The target is a ribosomal L7Ae/L30e/S12e/Gadd45 family protein from Eubacteriales.

Target sequence: MLETLQEKPLKVGMKQVQRAVENGETSEVYLAEDADDFILHRLLELCKQRNIAAIKVPTMKELGQACGIDVGAAVACVVREN

Starting antibody Fv, with each chain numbered sequentially: VH: EVQLVESGGGLVQPKGSLKLSCAASGFTFSDYSMNWVRQAPGKGLEWVARIFDKFFDYATYYADSVKDRFTISRDDSQSMLYLQMNNLKTEDTAMYYCVRDLDDIGDGDLWSWFAYWGQGTLVTVSA VL: DIQMTQSTSSLSASLGDRVTISCRASQDISNFLNWYQQKPDGTVKVLIYYANKLQSGVPSRFSGSGSGTDYSLTISNLEQEDIATYFCQQARSMRFTFGGGTKLEIK

This is the structural model for those sequences.
Amino acid sequence: MLETLQEKPLKVGMKQVQRAVENGETSEVYLAEDADDFILHRLLELCKQRNIAAIKVPTMKELGQACGIDVGAAVACVVREN
Amino acid sequence: EVQLVESGGGLVQPKGSLKLSCAASGFTFSDYSMNWVRQAPGKGLEWVARIFDKFFDYATYYADSVKDRFTISRDDSQSMLYLQMNNLKTEDTAMYYCVRDLDDIGDGDLWSWFAYWGQGTLVTVSA
Amino acid sequence: DIQMTQSTSSLSASLGDRVTISCRASQDISNFLNWYQQKPDGTVKVLIYYANKLQSGVPSRFSGSGSGTDYSLTISNLEQEDIATYFCQQARSMRFTFGGGTKLEIK
């Protein structure tokens, strides 16, 4: 799943991901378990409200690498096609 | 260009109060999280407080050394950042810098880089 | 909190020299490490982010290296404008902490 993430249309970042969730643009959200509690708590609540899968990744370094960026990432999502 | 101008520093007695202001220009202020960082004379840098933008309901974070004594706030309509400092101590003596994150980092997912700094305003707490 | 240590508080070097400034974290910070330059007039800018990524507009004579707990900033071909104090800062935690700084002077 993480190994193919770069091949998918992604949004990376708390604002981009939250916006995608609120607009119904994603059905799966990836969260790094070592991200700040503020980020984790806020997104987990939003995903629960919208019945969206919250997929946990051990570290921000691993999530960043999976997204094809050269820094760590706290959150990302796969954008579904309308 | 990004500009951050602090004001409101001065001399104050212990247990006193002071409110710092930072006027921001050259960017859409409401889109960014903002920070205060301080530097005691002859010492290193210390992060003091952070306030997120409206998207994150203006959530706030504080260093333990100032928690419950300092309040960070913002007025997006005037592009102003504030730091209300109460119950001041001599160890609060420092140059106080207004600091903006790099880009859309206010997301908290690419981590804050304190990319844009004001010139600072000096606070002296002396008996 | 994560303690950041810069063991050298002051350095003197000549123009054209290569200097290295060290920074150690009290725990693994997984490259969430930034370097800042504070000029004598007090102005601060970011030089390096994520341990080894050069900020846009920063001269290529600046470079960052390291991993885990041990990090370095290297300035090659030292220039007069590089007179400054250099700080490392961990961003692994939102309880950000800085090293004590290394003041660089030209002899």

All structures here are computed models, and all binding outcomes are predictions drawn from them, not measurements.

## Variant 1: H:D107S and L:Y50K

The swaps are H:D107S in the heavy chain and L:Y50K in the light chain; target residues carry no prefix. H:D107 in CDR-H3 grazes G13 and Q16, while L:Y50 in CDR-L2 rests against D70 and V71.

The variant ranks about level with the starting design, which remains the baseline. The serine only skims V12, G13, M14 and G72. The lysine keeps V71, but neither it nor L:K53 now lies against D70, so extra positive charge near this aspartate brings no evident benefit.

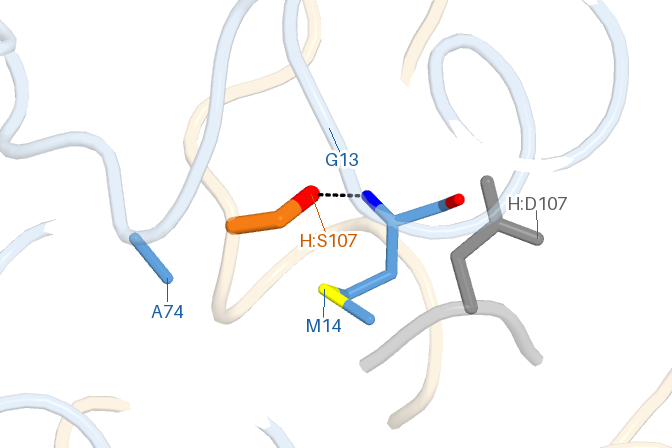
H:D107S near G13, M14 and A74, with the old binder laid onto the new pose; the old side chain is gray, the new one orange and target residues blue. Here and below, any dashes link polar atoms that lie close in one sampled model; some don't hold up in repeat predictions, and the text doesn't count them.

## Variant 2: L:F32L

L:F32L replaces a CDR-L1 ring that leans on M60. The variant ranks better and becomes the baseline. Leucine only brushes M60, while H:F55 gains contact with M14 elsewhere. A smaller hydrophobic side chain may let the Fv settle more comfortably.

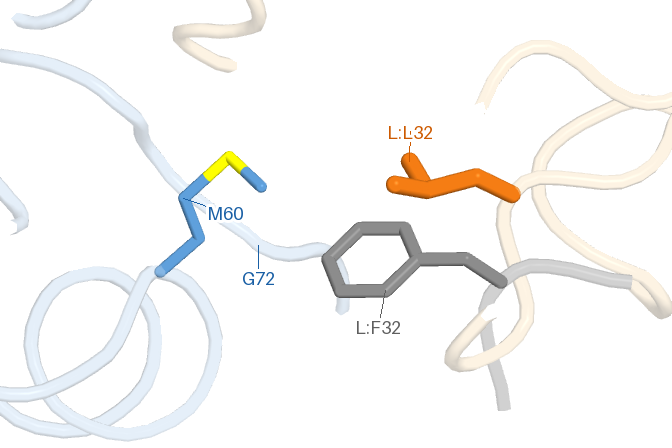
L:F32L beside target residues M60 and G72.

## Variant 3: H:F55Y and L:R92E

H:F55Y adds a hydroxyl to a CDR-H2 ring that sits among M14, Q18, R42 and L46, its backbone hydrogen-bonded to R42. L:R92E reverses the charge of a CDR-L3 residue that hydrogen-bonds to the D34 backbone.

This pair comes out far behind in the prediction and is dropped. The complex is too uncertain for its contacts to be read. Glutamate cannot donate arginine's hydrogen bond and may be repelled by D34 and D36, but either swap could contribute.

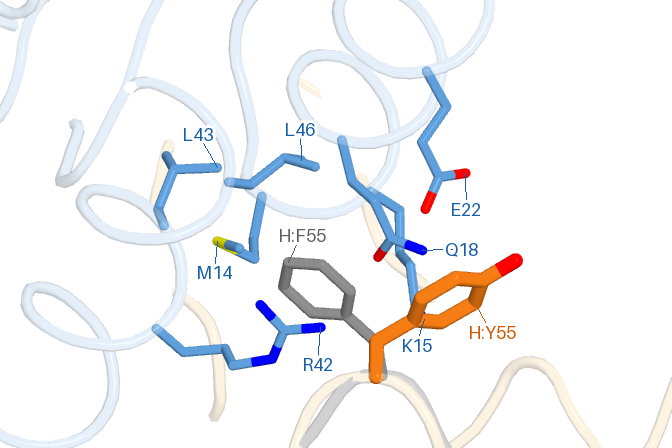
H:F55Y laid onto the earlier pose, among M14, K15, Q18, E22, R42, L43 and L46.

## Variant 4: H:F55Y

H:F55Y now comes alone, altering the ring that meets M14, Q18, R42 and L46. It ranks worse than the baseline. The tyrosine has backbone hydrogen bonds with Q18 and R42, but leaves M14 and L46 for R19. Probably the hydroxyl suits that hydrophobic patch poorly. Gains elsewhere, including a salt bridge from H:D57 to R42, do not compensate.

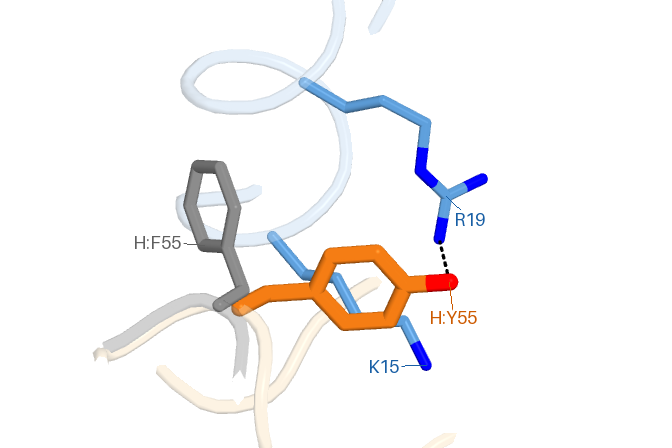
H:F55Y near K15 and R19, with the old binder laid onto the new pose.

## Variant 5: H:G108Y

H:G108Y puts a ring on a CDR-H3 glycine that lightly touches V12, G13, G72 and A73. The ranking is essentially unchanged, and the baseline stays. Tyrosine reaches I69 and V71, but the added hydrophobic contact may be offset by the loss of glycine's flexibility.

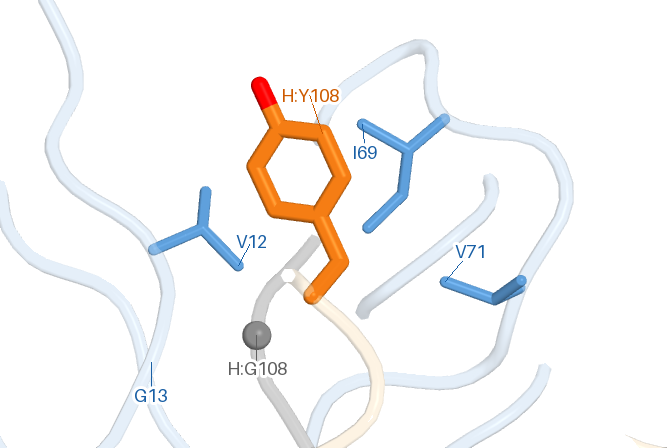
H:G108Y with V12, G13, I69 and V71.

## Variant 6: H:F55Y and L:M94Y

H:F55Y, at the patch around M14 and L46, is paired with L:M94Y, where the methionine lies against D36. The variant comes out behind in the prediction and is set aside.

L:Y94 keeps D36, adds a backbone hydrogen bond with it and reaches I39. H:Y55 again moves to R19. Since H:F55Y ranks worse alone, it could account for this result, leaving the value of L:M94Y open.

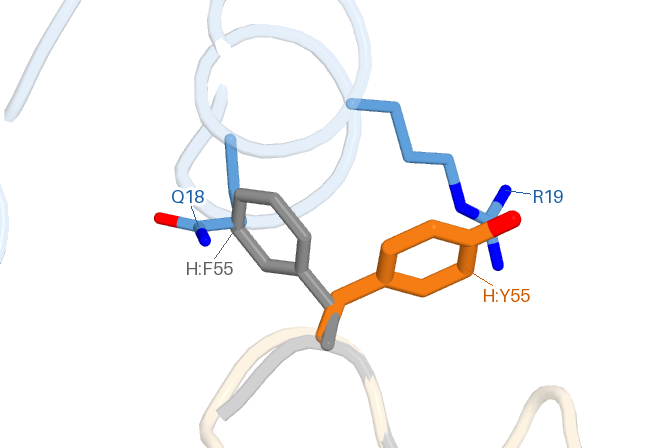
H:F55Y near Q18 and R19, with the old binder overlaid on the new pose.

## Variant 7: H:I105L and L:Y50F

H:I105L changes a CDR-H3 residue with no lasting target contact. L:Y50F removes the hydroxyl from a tyrosine that covers V71 and G72 and hydrogen-bonds to the G72 backbone.

Together they rank worse and are not kept. The leucine stays clear of the target. The phenylalanine still covers V71 and G72 but lacks the hydrogen bond, and H:F55 loses M14. These losses accompany the decline without showing which swap causes it.

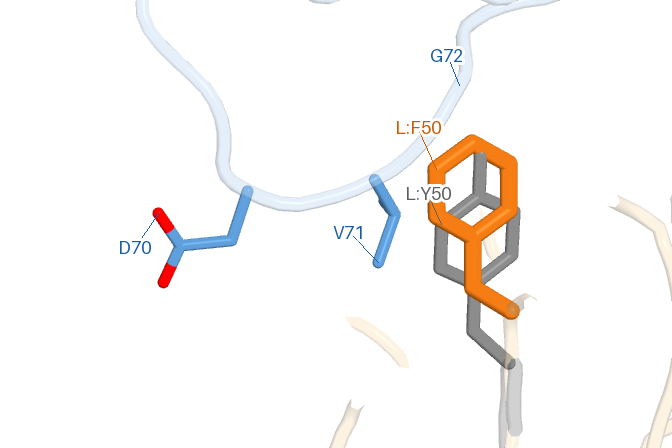
L:Y50F beside D70, V71 and G72.

## Variant 8: H:D104Q and H:I105H

H:D104Q neutralizes an aspartate that lies against K15 and forms a salt bridge with R19. H:I105H changes its neighbor, which has no stable contact.

The prediction puts this variant behind the baseline. Glutamine disengages and histidine only grazes Q16. H:D31 also loses its salt bridge with R19, and H:F55 no longer nestles against R42 and L46. Removing an acid beside the basic K15 and R19 is a plausible cost, though it is not tested alone.

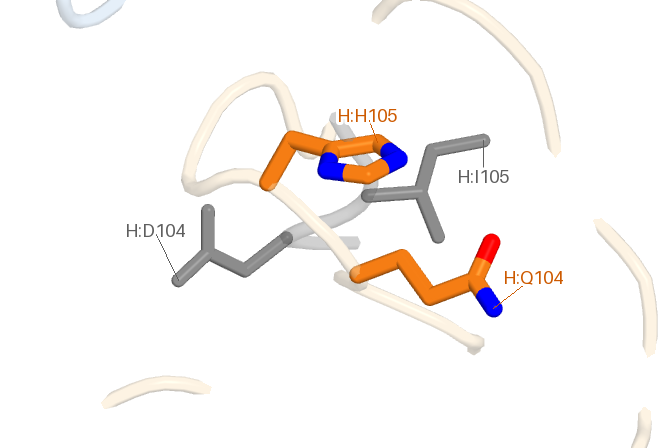
H:D104Q and H:I105H, with the old binder laid onto the new pose and no target residue near enough to draw.

## Variant 9: H:D107G and H:L110T

H:D107G removes a side chain that skims V12, V71 and G72 in the current baseline. H:L110T shortens a leucine in contact with I39 and A74.

The variant comes out ahead in the prediction, and both swaps enter the baseline. Glycine just brushes V12 and G13, and threonine holds no steady contact, so the contacts do not explain the gain. CDR-H3 may simply fit more easily with smaller residues at these positions.

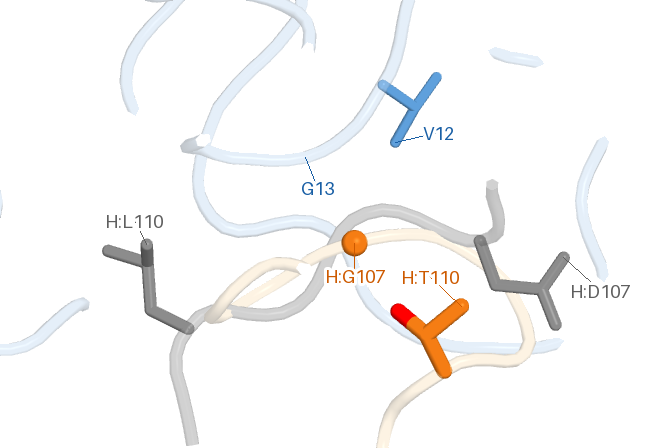
H:L110T and H:D107G with V12 and G13, the old binder laid onto the new pose.

## Variant 10: H:D109Q

H:D109Q replaces a CDR-H3 aspartate in marginal contact with V71. It ranks about the same, so the baseline holds. The longer glutamine reaches A35, D36 and M60, while H:D31 loses a backbone hydrogen bond with K15. The gain and loss may cancel.

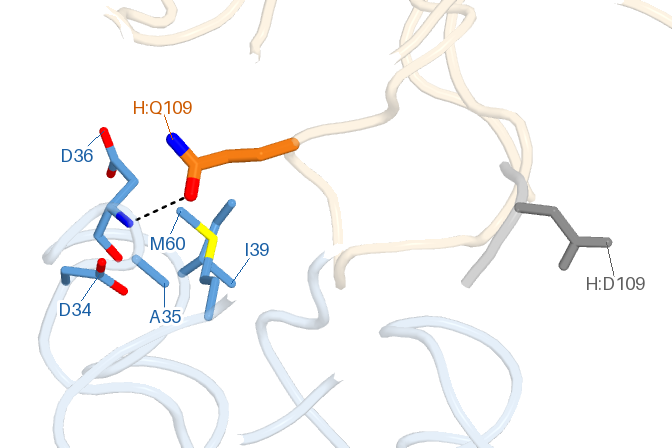
H:D109Q among D34, A35, D36, I39 and M60, with the old binder laid onto the new pose.

## Variant 11: H:F55W and L:Y50F

H:F55W enlarges the ring seated among M14, Q18, R42 and L46. L:Y50F again removes the hydroxyl bonded to G72.

The pair ranks far worse and is discarded. Tryptophan lies along the polar Q18, R19 and E22, giving up M14, L46 and the backbone bond with R42. L:F50 keeps V71 and G72 without the hydrogen bond. The indole is probably too bulky for phenylalanine's place, although the light-chain swap may share the cost.

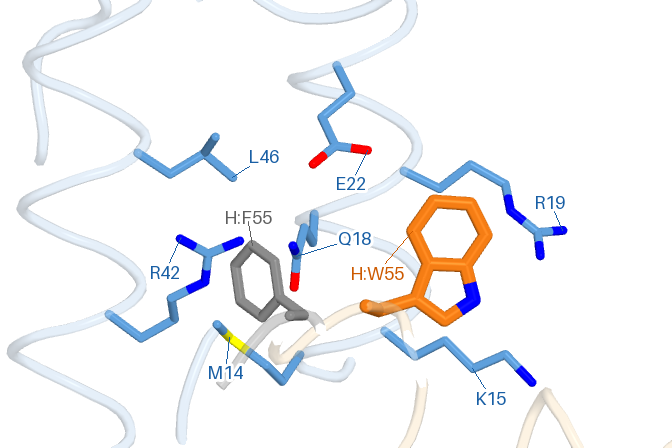
H:F55W with M14, K15, Q18, R19, E22, R42 and L46.

## Variant 12: L:L32I

L:L32I moves the branch point of a side chain that only brushes M60. The prediction is roughly a tie, and leucine stays. Isoleucine touches M60 just as lightly, suggesting that the exact branching matters little in this pose.

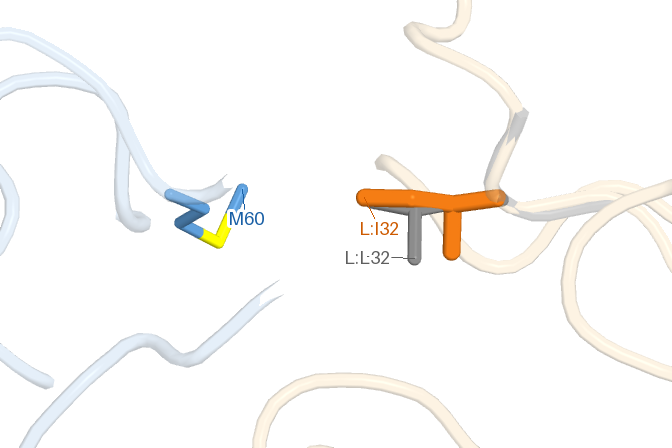
L:L32I next to M60.

## Variant 13: H:F55Y and H:W111G

H:F55Y alters the ring at M14 and L46, while H:W111G removes a CDR-H3 indole resting on M60, V71 and G72. This combination ranks worse than the baseline.

The pose shifts, glycine makes no lasting contact, and H:Y55 turns to R19 once more. Hydrophobic contact is lost at both sites, but the familiar tyrosine displacement could be enough to explain the outcome.

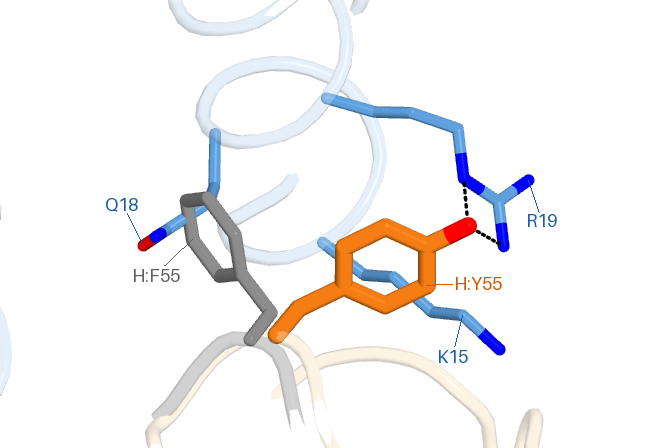
H:F55Y near K15, Q18 and R19, with the old binder overlaid on the new pose.

## Variant 14: H:L102W and L:Y50D

H:L102W enlarges a CDR-H3 residue with no steady hold on the target. L:Y50D replaces the tyrosine that covers V71 and G72 and bonds to the G72 backbone.

The variant ranks better, and both swaps are carried forward. Tryptophan also stays off the target, and aspartate keeps only V71, so the tyrosine's hydrogen bond is dispensable here. In a shifted pose, H:D57 forms a salt bridge with R42 and the framework residue H:Y61 hydrogen-bonds to D36. H:D31 releases K15 and R19, and H:F52 leaves F38. The benefit probably comes from this repositioning, which cannot be assigned to either swap.

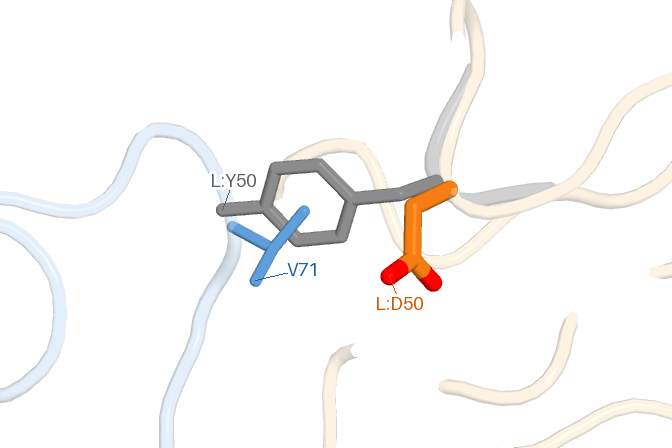
L:Y50D beside V71, with the old binder laid onto the new pose.

## Variant 15: H:D109Q and H:W113Y

H:D109Q changes an aspartate that now grazes V12 and G13, and H:W113Y changes a tryptophan without stable target contact. They come out behind the baseline in the prediction.

Neither new residue engages the target. H:Y61 loses its hold on D36, while L:M94 gains I39 and a backbone bond with D36. The cost seems indirect, perhaps through the shape of CDR-H3.

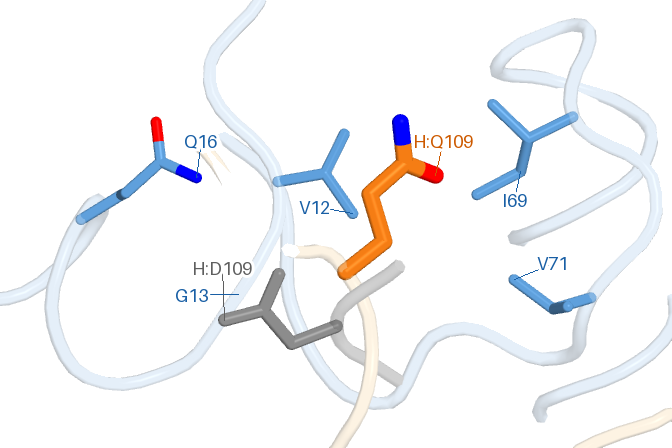
H:D109Q with V12, G13, Q16, I69 and V71.

## Variant 16: H:F55T and H:G108K

H:F55T removes the ring now seated against Q18, L43 and L46. H:G108K adds a long, charged side chain where glycine skims V12.

The result ranks far worse, leaving the baseline in place. Threonine moves to K15 and hydrogen-bonds to R19, and lysine reaches I69 and V71. H:F52 and H:F56 both lose I39, and H:Y61 loses its bond to D36. A small polar residue probably cannot anchor CDR-H2, though the lysine may also contribute.

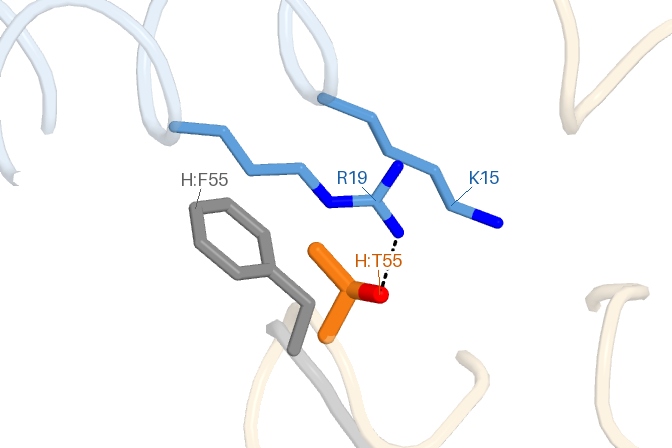
H:F55T near K15 and R19, with the old binder overlaid on the new pose.

## Variant 17: H:G106S and H:D109Q

H:G106S changes a glycine with no lasting contact, and H:D109Q again replaces the aspartate near V12 and G13. The variant ranks worse and is not kept.

Serine only grazes Q16, and glutamine V12. As in variant 15, L:M94 gains contacts while H:Y61 loses its hydrogen bond to D36. That shared loss may matter, but H:D109Q is never tested alone on this baseline.

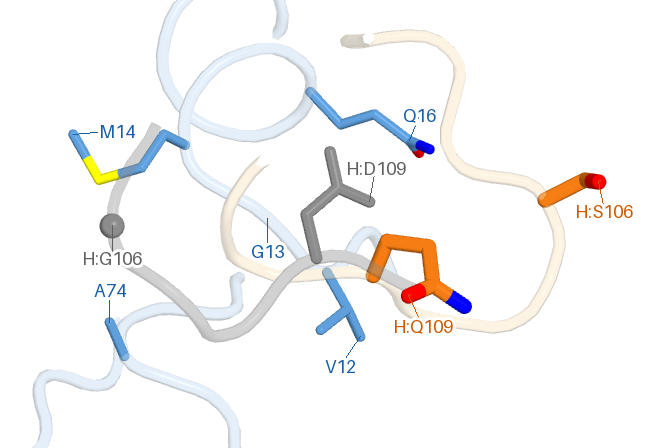
H:D109Q and H:G106S with V12, G13, M14, Q16 and A74.

## The final design

Variant 14 is the best overall, carrying H:L102W, H:D107G, H:L110T, L:F32L and L:Y50D. It ranks far better than the start, and its interface is predicted with moderate confidence.

Final sequence: VH: EVQLVESGGGLVQPKGSLKLSCAASGFTFSDYSMNWVRQAPGKGLEWVARIFDKFFDYATYYADSVKDRFTISRDDSQSMLYLQMNNLKTEDTAMYYCVRDWDDIGGGDTWSWFAYWGQGTLVTVSA VL: DIQMTQSTSSLSASLGDRVTISCRASQDISNLLNWYQQKPDGTVKVLIYDANKLQSGVPSRFSGSGSGTDYSLTISNLEQEDIATYFCQQARSMRFTFGGGTKLEIK

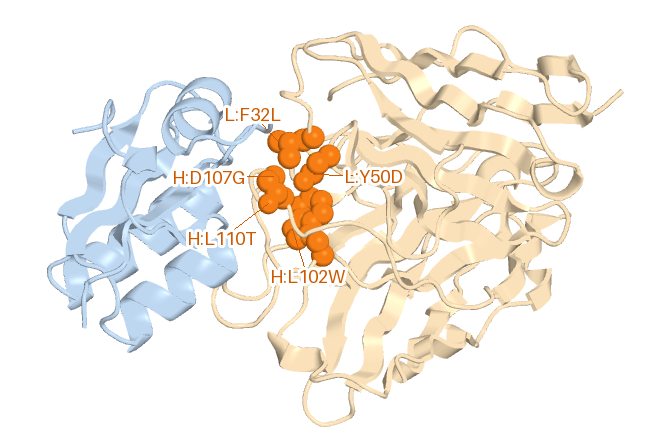
The final complex, with the target pale blue, the binder pale orange and side chains that differ from the start as orange spheres.

## What the predictions favor

The predictions favor an aromatic CDR-H2 against the target's helices, with H:F52 and H:F56 at I39, and H:F55 at Q18, L43 and L46. Phenylalanine at H:55 is the clearest preference: tyrosine ranks worse alone, and pairs containing tryptophan or threonine rank far worse.

Complementary charges surround this core in the model. H:D53 and H:D57 meet K15 and R42, while L:D28, L:K53 and L:R92 meet K61, D70 and D34, respectively. H:Y61 adds a hydrogen bond to D36. None of these positions is tested alone.

Near V71 and G72, a medium aliphatic residue at L:32 is favored over phenylalanine, and L:50 need not be aromatic, at least alongside H:W102. In CDR-H3, the smaller H:G107 and H:T110 are favored as a pair, while extra contacts from H:108 or H:109 bring no predicted gain.

The predictions argue against making H:55 larger or more polar. More tentatively, they disfavor an acid at L:92 and loop changes that pull H:Y61 away from D36.